# Nanobody variants against LSm5

The target is U6 snRNA-associated Sm-like protein LSm5 from Alveolata.

Target sequence: MASISAAPSYLPLALIDKCIGSRIWVIMKGDKEIVGTLRGFDDYVNMVMDDVREYTFTPQGKKITHLESILLNGNNITMLAASALGG

Starting nanobody, numbered sequentially along the chain: DVQLVESGGGVVQPGGSLRLSCVASGYTSGIQFTGWYRQAPGKEREKVAHIFRSGTAYYADSAKGRFTISRDESKNTVYLQMNSLRPEDTAAYYCRAFLSGGINGYWGQGTLVTVSS

Modelled complex:
């Protein structure tokens, strides 16, 4: 079995860096999704986002909350999706 | 609660320098993000720079190459070093801090910067 070394250009942080200034879709723990403009992040994937829509999915339907800004805790993020990442 | 106090504003000539300070008090150990914003008369407030507790920093295009944001955790202070100041940098400057998971953050009262032509 060949082992594969990670190259620095494939680090998840480098991909997230390309999304600064773009709308991103963040999947959070607890059936929440966040859509907003990414303004910055750190090595722990804490994220500051502006012009935010928070979607909470319940058996009764979805709830949409609008926020001017939020600091997402990286520990609560399960997945990221953005059209800029898909190319 | 977190309280933020800005200082270091003043009147300078074009080409001059100022260092702004944002001193935090209260639950400062929870602060994960601090940003500097400015608002010129008749204009919308805009981001100038920000810094995470980890040291990661970002700058607006108007600030790149002239301004440096830095953090001194021992003093609970975030600085904005402003060099090569221009008349268009004239504004009230505000700091803003977020706790982890925080919504909208905490704002200081501001410090005035005037660059006279």
């Amino acid at each position: 079995m060949a082992s594969i070394s990670a190259a620095p250009s494939y680090l998840p942080l480098a991909l997230i860096d390309k999304c600064i200034g773009s709308r991103i879709w963040v999947i959070m723990k607890g059936d929440k999704e966040i859509v907003g403009t990414l303004r910055g992040f750190d090595d722990y994937v804490n994220m500051v986002m502006d012009d935010v829509r928070e979607y909470t999915f319940t058996p009764q339907g979805k709830k949409i909350t609008h926020l001017e800004s939020i600091l997402l805790n990286g520990n609560n993020i399960t997945m990221l999706a953005a059209s800029a990442l898909g190319g | 609660d977190v309280q933020l106090v800005e200082s270091g504003g003043g009147v300078v000539q074009p080409g001059g320098s100022l260092r702004l300070s944002c001193v935090a008090s209260g639950y400062t150990s929870g602060i994960q993000f601090t940003g500097w914003y400015r608002q010129a008369p008749g204009k919308e407030r805009e981001k100038v720079a920000h810094i995470f507790r980890s040291g990661t920093a970002y700058y607006a295009d108007s600030a790149k190459g002239r301004f440096t944001i830095s953090r001194d955790e021992s003093k609970n202070t975030v600085y904005l070093q402003m060099n090569s100041l221009r008349p268009e940098d004239t504004a009230a400057y505000y700091c803003r801090a977020f706790l982890s998971g925080g919504i909208n953050g905490y704002w200081g009262q501001g410090t005035l910067v005037t660059v006279s032509s």

All structures and binding outcomes here are computational estimates, and none has been measured.

## The CDR loops and the target's strands

Variant 1, p.Phe98Trp/p.Ser100Leu/p.Ile103Thr, has much lower predicted affinity than the starting nanobody, the initial reference. In the reference's CDR3, Phe98 lies against target Ser69, Ile70 and Leu71, Ser100 hydrogen-bonds to target Asn73, and Ile103 contacts target Leu67 and Ile70. The variant cannot be placed reliably, so its own contacts are unknown.

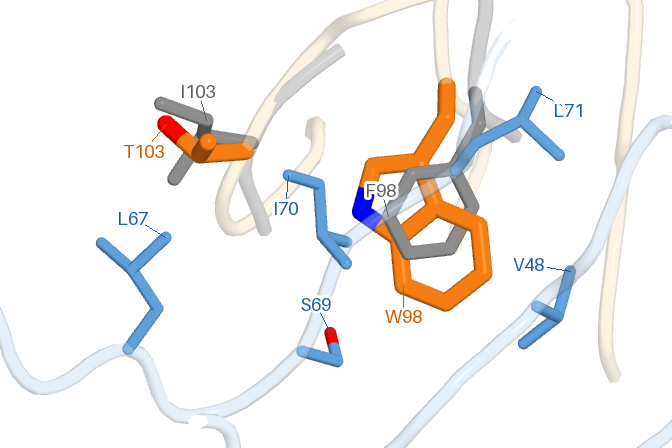
p.Phe98Trp and p.Ile103Thr near target Leu67, Ile70 and Leu71, with old side chains gray, new ones orange and target residues blue. Dashes in these pictures mark polar contacts in a single prediction; the text follows the consensus of the predictions, so the two can differ.

Variant 2, p.Phe52Arg/p.Thr56Asn/p.Arg96Leu, greatly underperforms in silico and yields no dependable complex. In the reference's CDR2, Phe52 covers target Gly40, Phe41, Asp42, Asn46 and Val48, while Thr56 meets target Asp42. CDR3 Arg96 only grazes target Glu68 and Ser69. A flexible, charged arginine may substitute poorly for the flat ring.

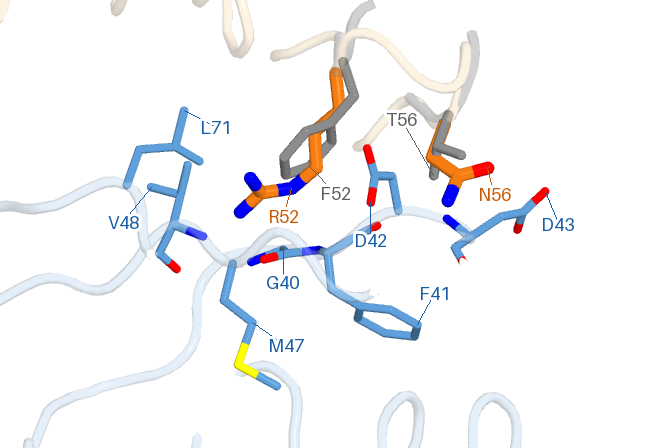
p.Phe52Arg and p.Thr56Asn, overlaid on the reference pose near target Phe41, Asp42 and Val48.

Variant 3, p.Phe52Met/p.Leu99Ser/p.Asn104Thr, brings a large predicted loss, with no trustworthy placement. Methionine keeps position 52 hydrophobic but lacks its ring. In CDR3, the replacements also remove Leu99, which brushes target Leu71, and the Asn104 amide, which bonds to the backbone of target Ser69.

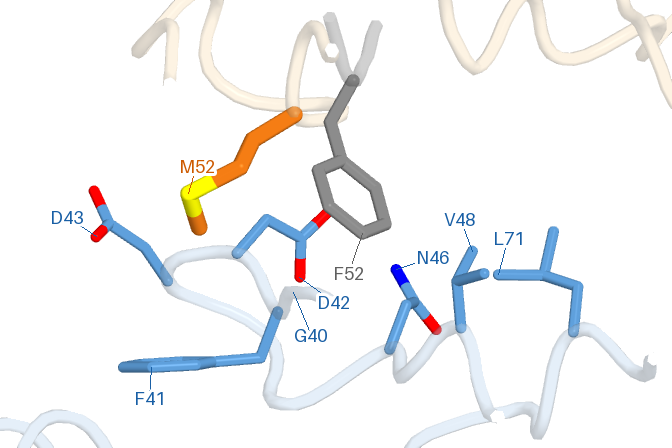
p.Phe52Met, overlaid on the reference pose near target Gly40, Phe41 and Val48.

With variant 4, p.Phe33Leu/p.Phe98Trp/p.Ser100Leu, predicted affinity increases greatly, and this becomes the reference. CDR1 Leu33 retains the contacts with target Val48 and Leu71. Trp98 gives up target Ile70 but keeps Leu71, reaches Val48 and hydrogen-bonds to Ser69. Leu100 trades a hydrogen bond for packing against target Asn46, Leu71 and Asn73. Binder His50 and Asn104 gain backbone partners in target Arg39 and Glu68, respectively, while Thr56 loosens from target Asp42. Variant 1 shares the replacements at 98 and 100, so their effect depends on context. The smaller Leu33 may make room for tryptophan, although the variants also differ at 103.

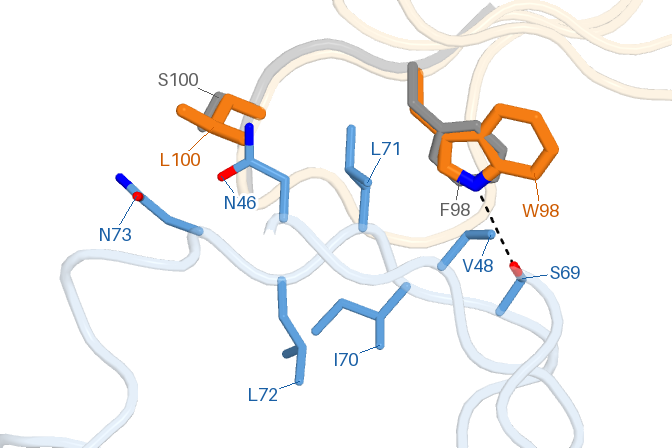
p.Phe98Trp and p.Ser100Leu beside target Val48, Ser69, Leu71 and Asn73.

## Around target Phe41 and Leu71

Predicted affinity is much lower for variant 5, p.His50Leu/p.Phe52Tyr/p.Tyr58Val. Tyr52 adds hydrogen bonds to the backbone of target Gly40, Phe41, Asn46 and Val48. However, Leu50 loses the histidine's packing and hydrogen bond with target Arg39. Val58 likewise loses the tyrosine's packing on target Ile20 and Gly40 and its bond to the Phe41 backbone. These CDR2 losses may outweigh the new bonds.

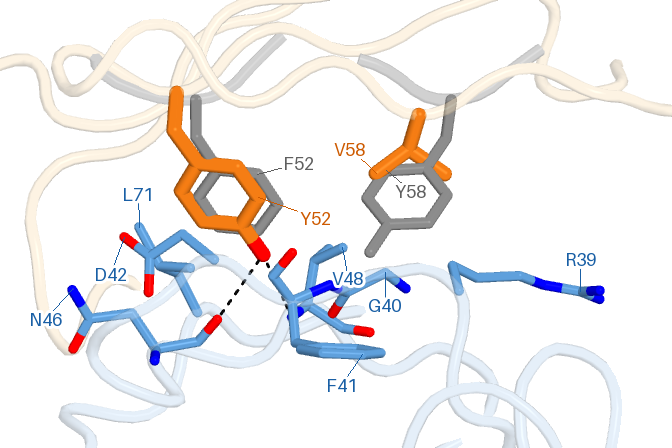
p.Phe52Tyr and p.Tyr58Val beside target Arg39, Gly40, Phe41 and Asn46.

Variant 6, p.Leu33Gln/p.Tyr58His/p.Leu100Asn, underperforms by a wide margin in silico, and its pose is unresolved. Polar amides replace both leucines that cover target Leu71, plausibly weakening a hydrophobic cluster. Histidine may also be too short to reach the target Phe41 backbone.

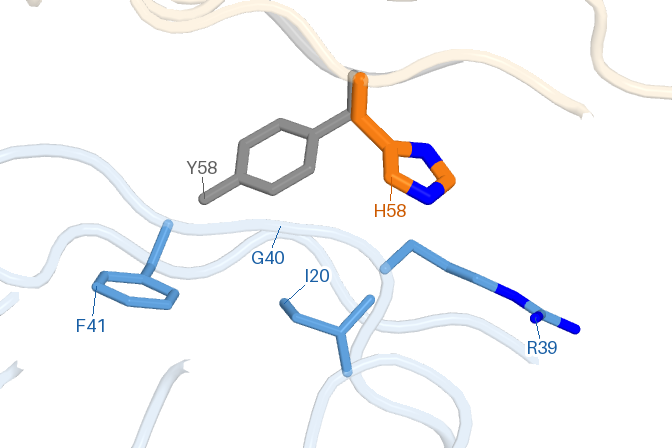
p.Tyr58His, overlaid on the reference pose near target Ile20, Gly40 and Phe41.

A large predicted loss follows in variant 7, p.Gln32Ile/p.Leu99Glu/p.Asn104Gly. CDR1 Gln32 and CDR3 Leu99 only skim target Leu71 in the reference, whereas Asn104 bonds to the backbone of target Glu68 and Ser69. Glycine removes that amide, but without a reliable model the cause remains open.

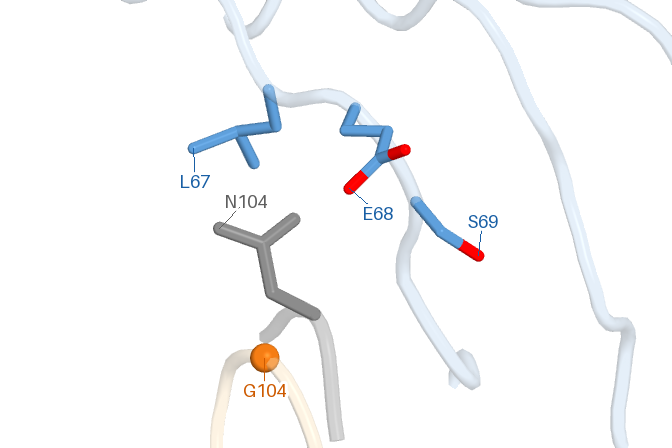
p.Asn104Gly, overlaid on the reference pose near target Glu68 and Ser69.

Predicted affinity decreases sharply in variant 8, p.Leu33Ser/p.Trp98Phe/p.Leu100Ser, which has no credible pose. Positions 98 and 100 revert to their starting residues, now beside a small, polar Ser33. This probably leaves too little nonpolar surface over target Val48 and Leu71, and phenylalanine cannot donate the hydrogen bond to target Ser69.

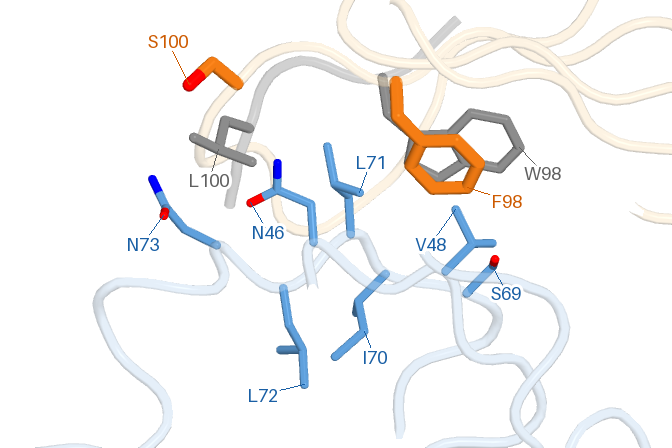
p.Trp98Phe and p.Leu100Ser near target Val48, Ser69, Leu71 and Asn73.

## CDR2 and the target strand around Gly40

Variant 9, p.Gln32Arg/p.Tyr58Arg/p.Leu100Ser, has far lower predicted affinity. Arg32 remains peripheral. Arg58 keeps contact with target Ile20 but loses Gly40 and the Phe41 bond, and Ser100 exchanges leucine's packing for a hydrogen bond to target Asn73. Binder His50 disengages from target Arg39, and framework Lys47 loses its salt bridge to target Asp50. New contacts of binder Ser54 and Thr56 with target Tyr44 and Asp42 apparently do not compensate.

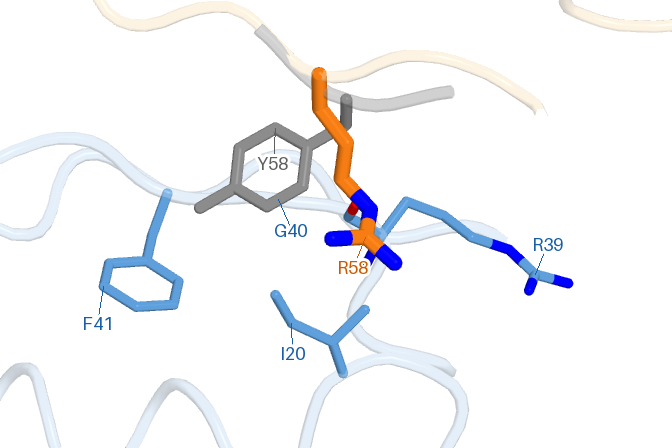
p.Tyr58Arg beside target Ile20, Arg39, Gly40 and Phe41.

Variant 10, p.Thr56Ser/p.Tyr58Asp/p.Leu99Phe, strongly underperforms in silico. Ser56 sits closer against target Asp42 and Phe99 stays marginal, but the short Asp58 reproduces neither the tyrosine's packing nor its hydrogen bond. The binder's Lys47 salt bridge and His50 hydrogen bond again disappear, suggesting that Tyr58 helps seat this side of the interface.

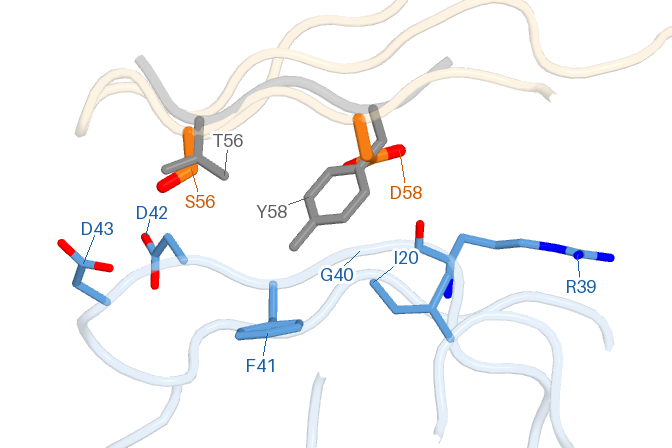
p.Tyr58Asp and p.Thr56Ser beside target Ile20, Phe41 and Asp42.

For variant 11, p.His50Asp/p.Ser54Asp/p.Tyr58Glu, the predicted loss is large and no convincing complex emerges. Carboxylates replace the rings at 50 and 58 and cannot donate hydrogen bonds to backbone carbonyls. Asp54 may also repel target Asp42, which the serine lightly touches.

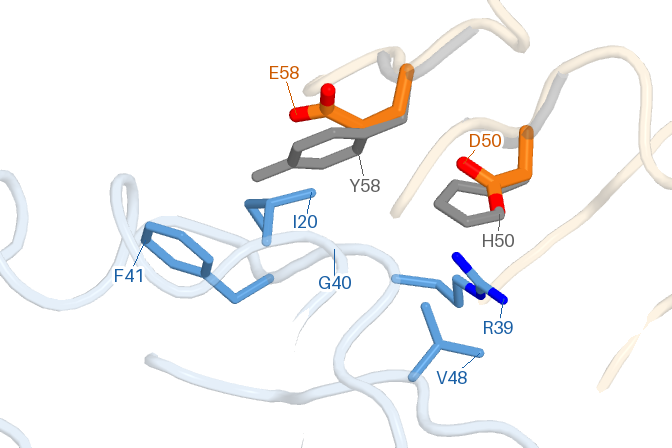
p.Tyr58Glu and p.His50Asp, overlaid on the reference pose near target Arg39, Gly40 and Phe41.

Predicted affinity decreases greatly in variant 12, p.Phe52Val/p.Tyr58Arg/p.Gly102Ala, and the binding mode is uncertain. Both aromatic rings over target Gly40 are gone, probably leaving that surface poorly covered. Alanine also adds a methyl group where CDR3 pairs with the backbone of target Leu71.

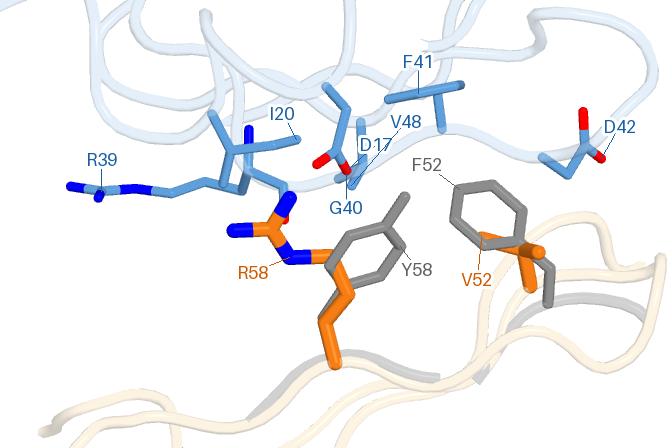
p.Phe52Val and p.Tyr58Arg, overlaid on the reference pose near target Ile20, Gly40 and Phe41.

## CDR3 and the target segment from Leu67 to Asn73

Variant 13, p.Ser54Thr/p.Gly102Ser/p.Ile103Leu, gives a large predicted loss. Thr54 now meets target Tyr44, Ser102 keeps the backbone bond to target Leu71, and Leu103 still contacts target Leu67 and Ile70. These contacts do not explain the result. Position 102 may need glycine's conformational freedom, or 103 may prefer a β-branched residue.

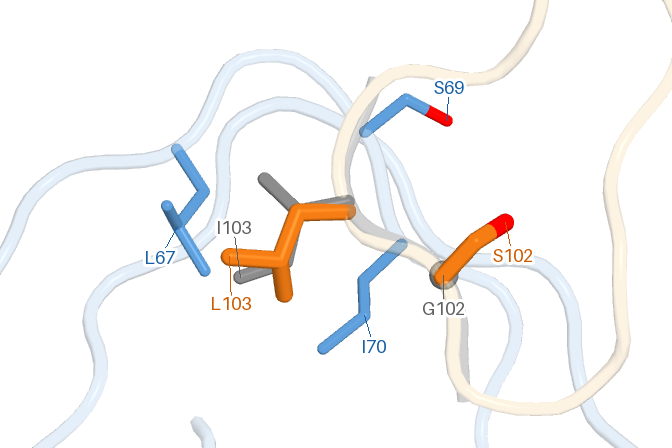
p.Ile103Leu and p.Gly102Ser beside target Leu67, Ser69 and Ile70.

Variant 14, p.Phe52Val/p.Leu99Val/p.Ile103Asn, falls far below the reference in predicted affinity and lacks a dependable pose. Position 99 has little contact to lose. The likelier causes are the missing ring at 52 and an amide facing the nonpolar target residues Leu67 and Ile70.

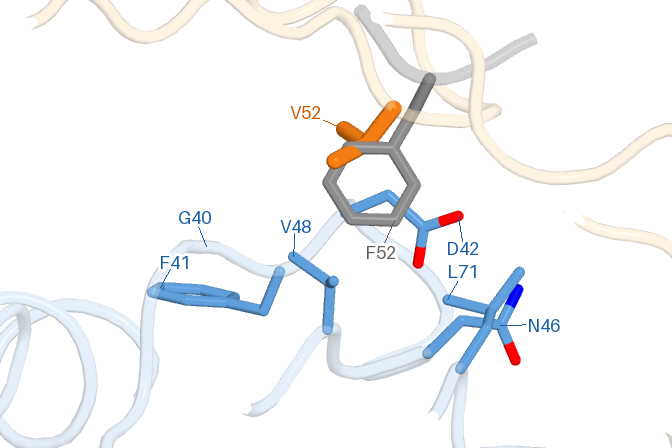
p.Phe52Val, overlaid on the reference pose near target Gly40, Phe41 and Asp42.

Variant 15, p.Gln32Ser/p.Leu33Thr/p.Leu100Ser, also underperforms heavily in silico, with no reliable placement. Beyond shortening the peripheral residue 32, it makes both leucines over target Leu71 smaller and more polar. As in variants 6 and 8, reduced hydrophobic cover is a plausible cause.

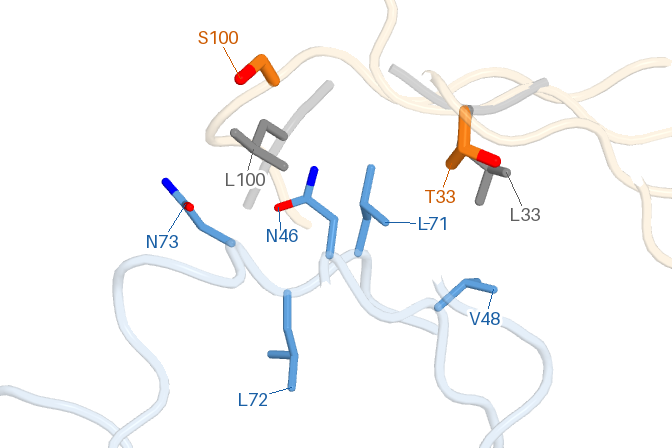
p.Leu100Ser and p.Leu33Thr, overlaid on the reference pose near target Val48, Leu71 and Asn73.

Variant 16, p.Gln32His/p.Leu99Lys/p.Ile103Thr, has higher predicted affinity and becomes the reference. His32 and Lys99 remain at the fringe of target Leu71, with His32 also brushing target Asn46. Thr103, β-branched like isoleucine, preserves packing on target Leu67 and Ile70. Binder Thr56 regains target Asp42, and Trp98 adds packing on target Ser69. No single replacement can be credited, but the loss in variant 1 evidently does not reflect a general intolerance of Thr103.

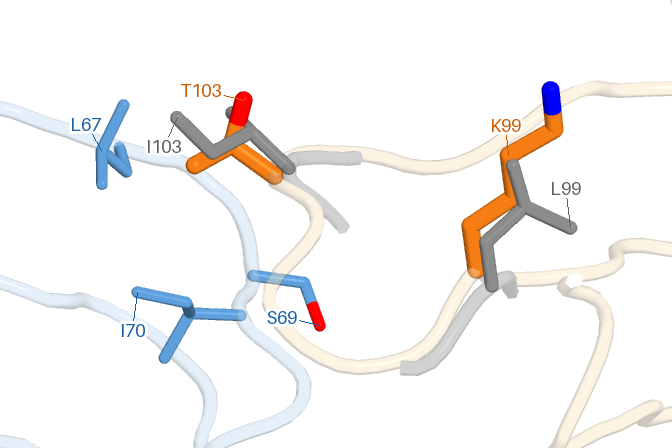
p.Ile103Thr and p.Leu99Lys, shown with target Leu67, Ser69 and Ile70.

Predicted affinity is essentially unchanged in variant 17, p.Ser54Thr/p.Gly101Asn/p.Asn104Gly, and the reference is retained. Thr54 keeps target Tyr44 and adds packing and a hydrogen bond with target Asp42. Asn101 preserves the backbone pairing with target Leu71 and adds a bond to the target Asn73 backbone, while His50 picks up target Val48. Conversely, Gly104 makes no lasting contact and Thr103 loses target Ile70. These changes may cancel, and Asn104 is dispensable in this combination.

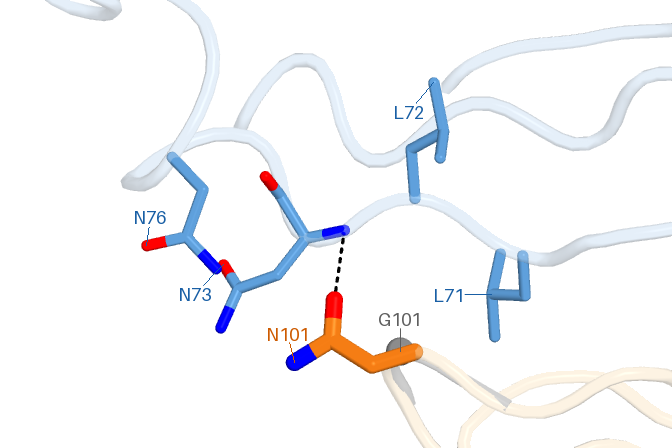
p.Gly101Asn beside target Leu71, Leu72 and Asn73.

## The resulting interface

The best design is variant 16, which carries p.Gln32His/p.Phe33Leu/p.Phe98Trp/p.Leu99Lys/p.Ser100Leu/p.Ile103Thr relative to the start. Its interface is modelled with confidence, and its predicted affinity is much higher than that of the starting nanobody.

Final sequence: DVQLVESGGGVVQPGGSLRLSCVASGYTSGIHLTGWYRQAPGKEREKVAHIFRSGTAYYADSAKGRFTISRDESKNTVYLQMNSLRPEDTAAYYCRAWKLGGTNGYWGQGTLVTVSS

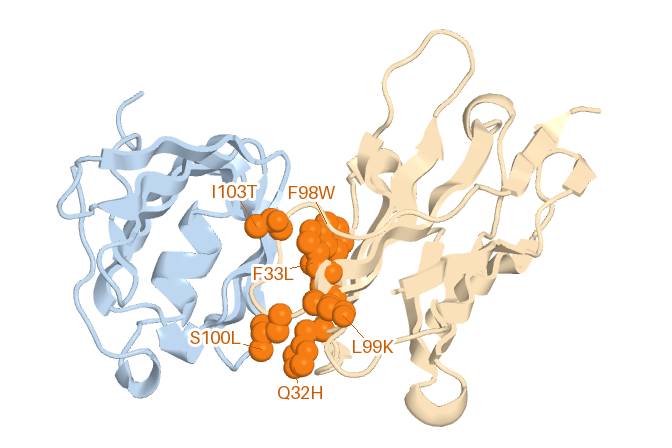
The final complex, with the target pale blue, the binder pale orange and side chains that differ from the start as orange spheres.

The predictions favor hydrophobic cover over target Val48 and Leu71, supplied jointly by binder Leu33, Trp98 and Leu100. Along target Arg39 to Asp42, they favor rings: Phe52 for packing, and His50 and Tyr58 for both packing and backbone hydrogen bonds. Binder Gly101 and Gly102 pair with the target Leu71 backbone, and isoleucine or threonine at 103 fits against target Leu67 and Ile70. Binder Asn104 bonds to the backbone of target Glu68 and Ser69, while Lys47 and Arg96 form salt bridges with target Asp50 and Glu68.

Polar side chains can be accommodated at binder positions 32, 54, 99 and 101. The predictions disfavor combinations that replace Phe52, Tyr58 or Gly102, or put polar residues in place of the leucines at 33 and 100. Because every variant changes several residues, these preferences are inferences from combinations.